Q: The target is dissimilatory sulfite reductase (desulfoviridin) alpha/beta subunit from Arthrobacter, possibly one domain of it: MIKRHSDVVLEVTAHDPDTIENDLNTAVEIAREHAVKESRHGILVTQHGFTRYTVAISRDVPFGQTLERRELPASPLAKTESGS

The starting antibody Fv, numbered sequentially along each chain, is: VH: DVQLQESGPSLVKPSQTLSLTCSVTGDSIARGAWSWIRKFPGNRLEYMGFVNPYDRTVYNPSLKSRISITRDTSKNQYYLDLNSVTTEDTATYYCANFLFEYWGQGTLVTVSA VL: DIVLTQSPATLSVTPGNSVSLSCRASQSVDDLLHWYQQKSHESPRLLIKYATERMSGIPSRFSGSGSGTDFTLSINSVETEDFGMYFCQQLASANQTFGGGTKLEIK

A: Every structure here is computed, and every effect on binding comes from calculation rather than experiment.

Q: VH F98, in CDR-H3, rests against target helix residues T26, E29 and I30. What does F98→Y do?

A: The design is predicted to bind much worse, with no reliable placement on the target. The added hydroxyl may be hard to accommodate in a snug site.

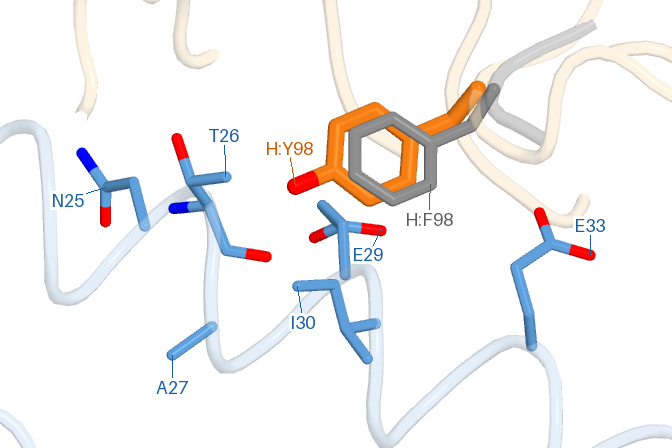
VH F98→Y overlaid on the earlier pose near target T26, E29 and I30, with the old side chain gray, the new orange and the target blue. Throughout, dashed lines are the polar contacts of just the one model drawn; some don't hold up in repeat predictions, and the text doesn't count them.

Q: VH R31, in CDR-H1, only grazes target R32 and V36. What about R31→Y?

A: The calculation favors it, and it becomes the template. Tyrosine merely brushes target R32, so contacts explain little, though removing a positive charge near that arginine may help.

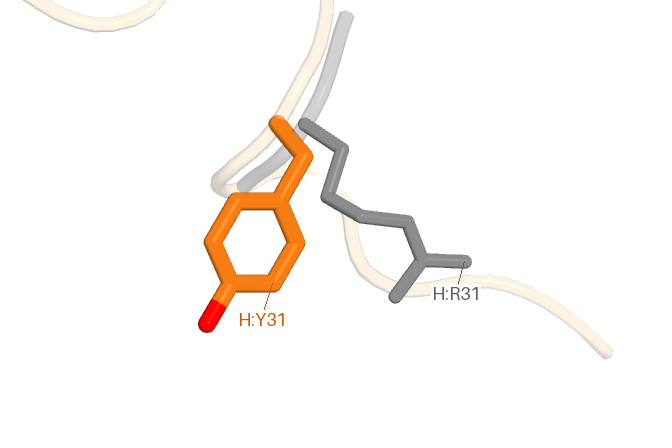
VH R31→Y, with no target residue close enough to draw.

Q: Next come VH L99→F and VL A92→V. The leucine lies against target E33, and the alanine makes a backbone hydrogen bond with target I2.

A: The modelled interaction gets much weaker. VH F99 adds target I30, and VL V92 keeps the bond and adds target M1. However, VL I2 loses target M1 and VL D30 loses target K3, so the extra bulk may displace neighbors.

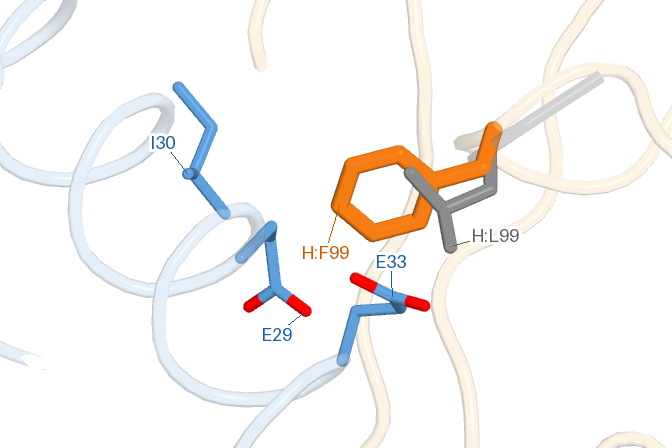
VH L99→F beside target E29, I30 and E33.

Q: And VH L99→F with VL L91→P, where the CDR-L3 leucine skims target I2 and I30?

A: This pair is predicted to bind worse. VH F99 again reaches target I30, while VL P91 lightly touches target I2, T26 and I30. Phenylalanine is a shared suspect in these two designs, but proline could also strain its loop.

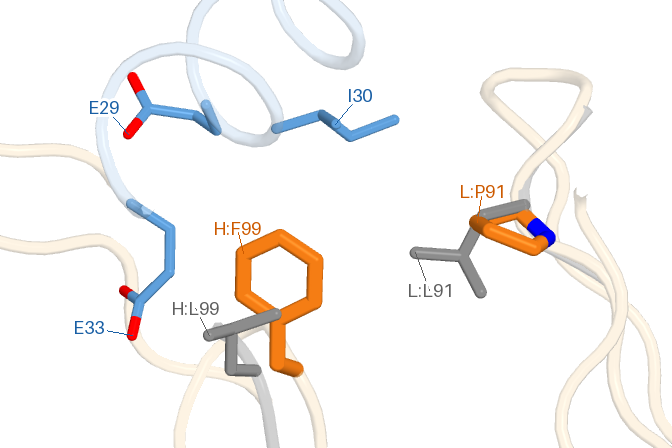
VH L99→F and VL L91→P, with target E29, I30 and E33.

Q: VL Y50, in CDR-L2, leans on target R4. What happens with Y50→R plus VL L91→T?

A: A much weaker binder is expected. The pose shifts, VL R50 sits against target R4, and VL E53 loses its salt bridge to that residue. Repulsion between the arginines is plausible, although VL T91, still making only light contact, may contribute.

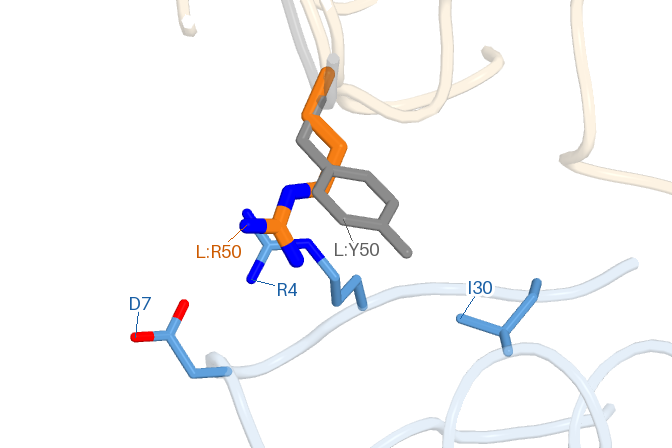
VL Y50→R near target R4, D7 and I30.

Q: In the template, VH F98 contacts target E29 and I30. How does F98→Q fare?

A: It is strongly disfavored by the calculation. Glutamine hydrogen-bonds to the backbone of target E29 and touches E33, but leaves I30. Together with the tyrosine result, this suggests the site prefers a wholly nonpolar side chain.

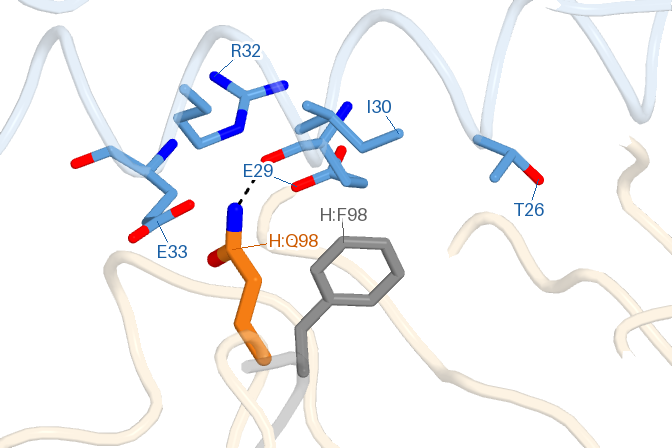
VH F98→Q among target T26, E29, I30 and E33.

Q: What about VL D30→Q and Y50→E, whose original residues lie against target K3 and R4 respectively?

A: The modelled interaction weakens. VL Q30 keeps target K3, and VL E50 forms a salt bridge with target R4 and a hydrogen bond to H34. But VL E53 swaps target R4 for K37, and VH P53 loses target R32. The new bridge may just replace an existing one, at the cost of aromatic packing.

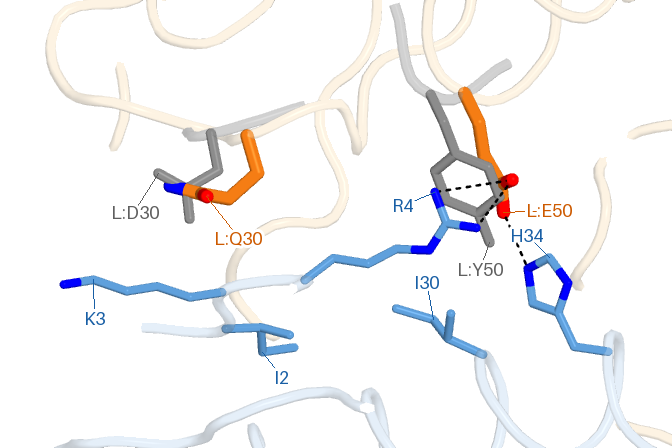
VL Y50→E and D30→Q, with target K3, R4 and H34.

Q: VH P53 touches target R32, and VL L32 covers target I2, K3 and R4. Suppose VH P53→Q accompanies VL L32→D?

A: The design is predicted to bind far worse and has no dependable pose. Burying a charge where leucine met the target strand could be costly, but the two changes cannot be separated.

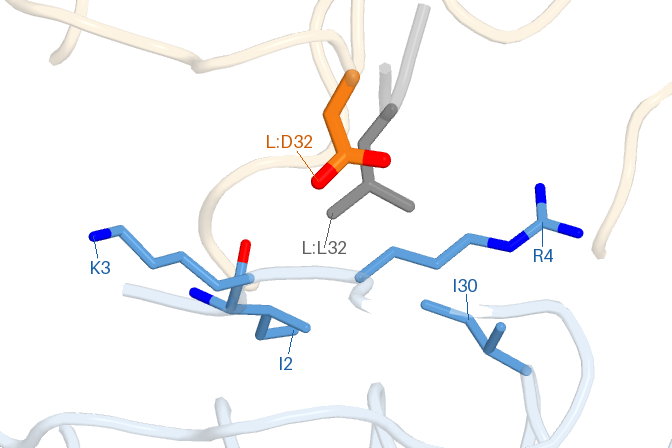
VL L32→D beside target I2, K3, R4 and I30.

Q: VH N52 hydrogen-bonds to target E29, while VL L91 hardly reaches target I2 and I30. What of VH N52→G with VL L91→M?

A: This design is expected to be a stronger binder and takes over as the template. Glycine makes no lasting contact, but VL M91 settles against target I30 and VH F98 picks up target T26. Flexible methionine may fill the space better than branched leucine.

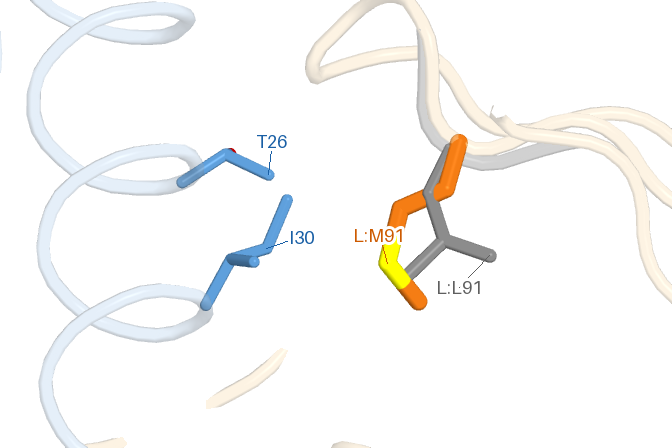
VL L91→M near target T26 and I30.

Q: What if that free-standing glycine is reverted, with VH G52→N?

A: Predicted binding is about the same, and the template keeps glycine. The hydrogen bond to target E29 returns without evident benefit, which points to VL M91 as the source of the previous gain.

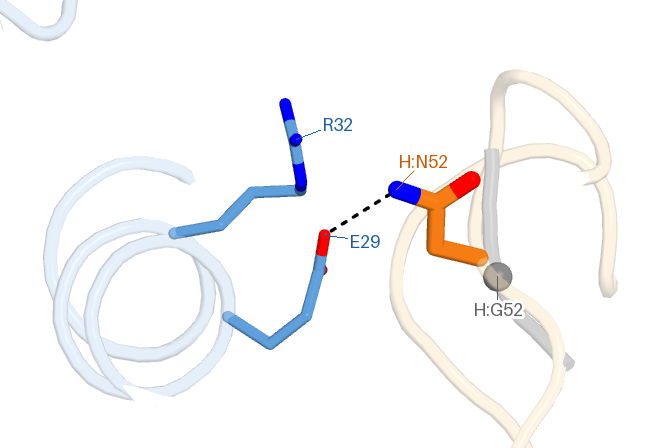
VH G52→N with target E29 and R32.

Q: VH F50, in CDR-H2, spans target N25, T26 and E29, and VL D31 forms a salt bridge with target R4. How do VH F50→L and VL D31→G fare?

A: The calculation heavily disfavors them. Neither replacement holds a steady contact. Both are probably too short to reach, and either loss could matter.

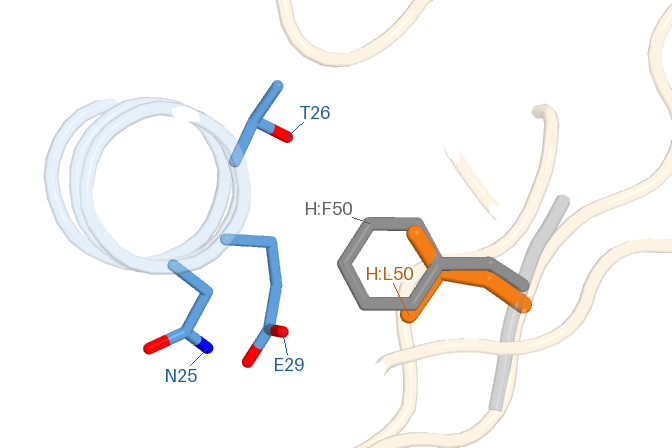
VH F50→L near target N25, T26 and E29.

Q: And VH F50→E alone, at that same helix contact?

A: It is predicted to bind much worse, and no trustworthy pose emerges. Glutamate removes the broad ring and would put negative charge near target E29. Both replacements fit a need for aromatic coverage here.

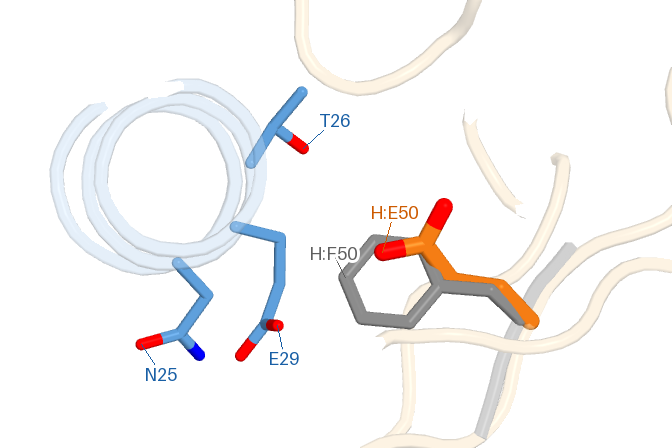
VH F50→E overlaid on the earlier pose, with target N25, T26 and E29.

Q: VH Y54 has no stable contact in the template, whereas VL M91 presses on target I30. What about VH Y54→D with VL M91→L?

A: The modelled interaction becomes far weaker. Leucine again only skims target I2 and I30, consistent with methionine's value. VH D54 finds no steady partner, though its charge could add to the loss.

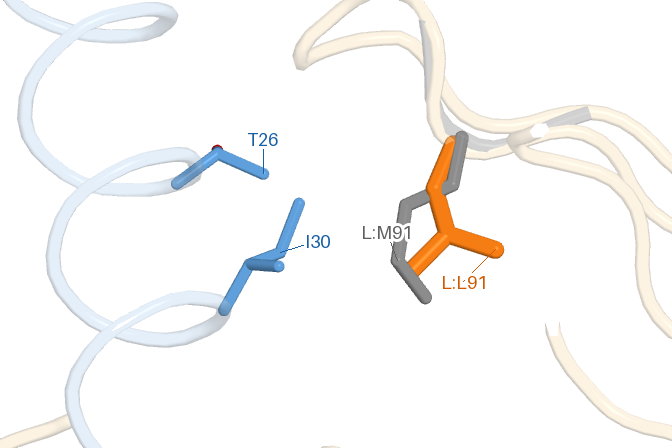
VL M91→L beside target T26 and I30.

Q: Next are VH P53→L and VL D30→Y. The proline rests on target R32, and the aspartate now hydrogen-bonds to the backbone of target R4.

A: The calculation shows little difference, so the template stays. VH L53 keeps target R32 and gains a backbone hydrogen bond to E29. VL Y30 trades its bond for packing on target M1, I2 and K3. Gains and losses may cancel.

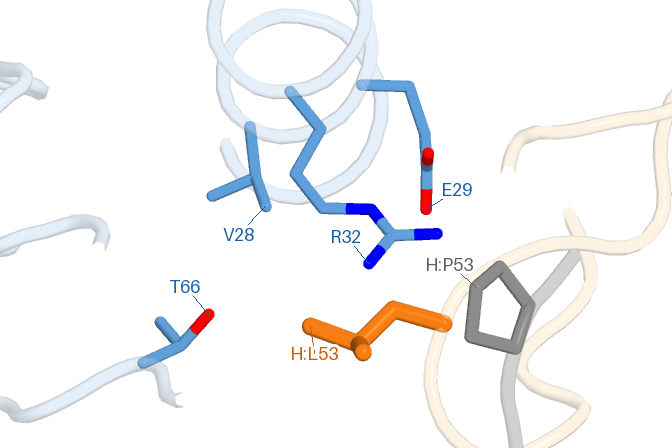
VH P53→L near target V28, E29, R32 and T66.

Q: VH G32, in CDR-H1, scarcely touches target E29. What does G32→R do alongside VL D30→N, which alters that same backbone-bonding aspartate?

A: The pair is predicted to bind better and becomes the template. VH R32 forms a salt bridge with target E33 and lies against V36. VL N30 hydrogen-bonds to the backbone of target I2 and touches K3. A long, positive side chain plausibly suits this acidic helix face, though either change could supply the gain.

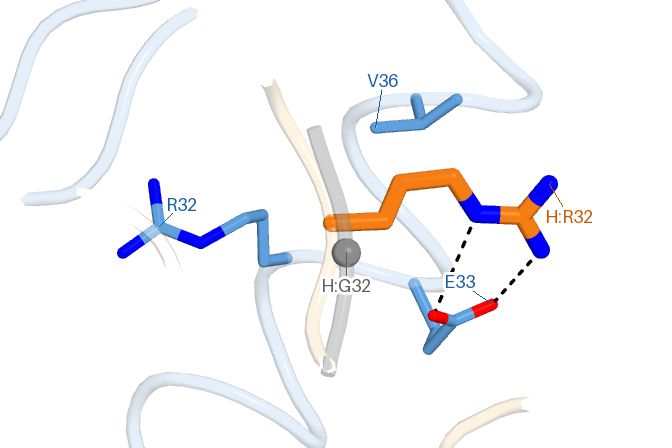
VH G32→R with target R32, E33 and V36.

Q: VH A33 sits against target E29, and VL Y50 against target R4. What about VH A33→N with VL Y50→E?

A: The design is expected to be a much weaker binder, with its placement uncertain. Asparagine may crowd the helix, and glutamate again sacrifices the tyrosine ring, but neither explanation is established.

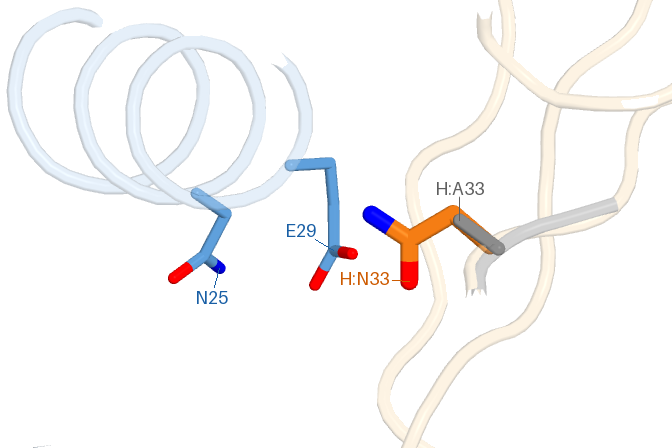
VH A33→N overlaid on the earlier pose, with target N25 and E29.

Q: VH P53 contacts target R32, while VL E53 pairs with target R4 but lies near the like-charged D7. How do VH P53→A and VL E53→R fare?

A: The modelled interaction is essentially unchanged, and neither change is kept. Alanine only brushes target E29 and R32. VL R53 bridges to target D7 but now faces R4, apparently exchanging one attraction and repulsion for another.

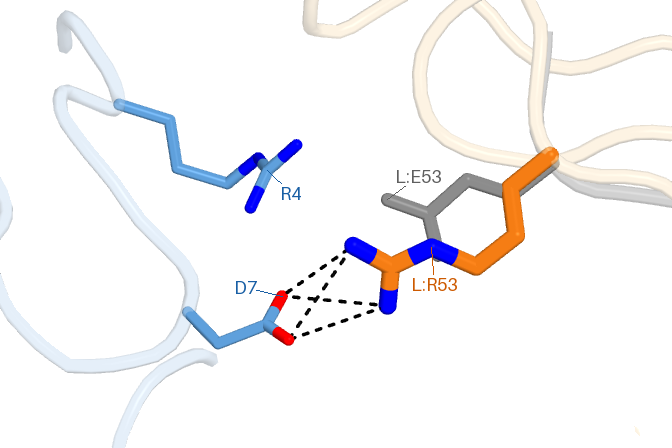
VL E53→R with target R4 and D7.

Q: Which design is best overall?

A: The one with VH R31→Y, G32→R and N52→G, plus VL D30→N and L91→M. It is predicted to bind far better than the start, with a confidently modelled interface. Its sequence is: VH: DVQLQESGPSLVKPSQTLSLTCSVTGDSIAYRAWSWIRKFPGNRLEYMGFVGPYDRTVYNPSLKSRISITRDTSKNQYYLDLNSVTTEDTATYYCANFLFEYWGQGTLVTVSA VL: DIVLTQSPATLSVTPGNSVSLSCRASQSVNDLLHWYQQKSHESPRLLIKYATERMSGIPSRFSGSGSGTDFTLSINSVETEDFGMYFCQQMASANQTFGGGTKLEIK

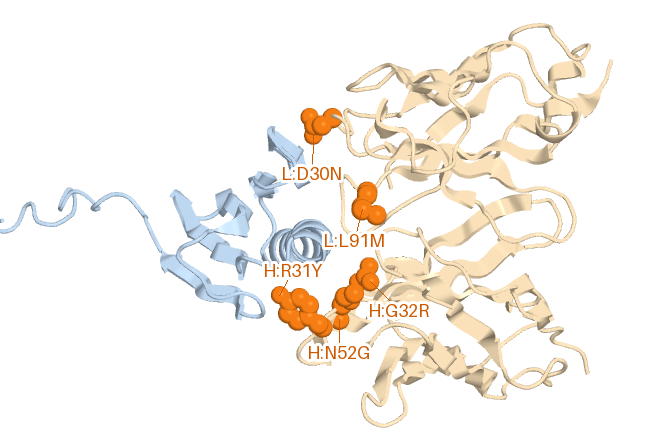
The final complex, with the target pale blue, the binder pale orange and changed side chains as orange spheres.

Q: What does this target want from a binder?

A: On the target helix, the predictions favor phenylalanine at VH 50 and 98, covering N25, T26, E29 and I30, and methionine at VL 91 against I30. The best design also puts VH R32 opposite target E33, keeps VH A33 small and retains VH L99, though these are only assessed in pairs. Tyrosine is favored over arginine at VH 31.

Along the target's N-terminal strand, the favored arrangement has backbone hydrogen bonds from VL N30 and A92, packing from VL L32 and Y50, and acidic VL D31 and E53 around target R4. VH 52, VH 53 and VL 53 appear more tolerant.

The predictions argue against adding polarity at VH 50 or 98 and, less conclusively, against charge at VL 32 or 50 and extra bulk at VH 99. A new hydrogen bond or salt bridge does not reliably make up for lost packing.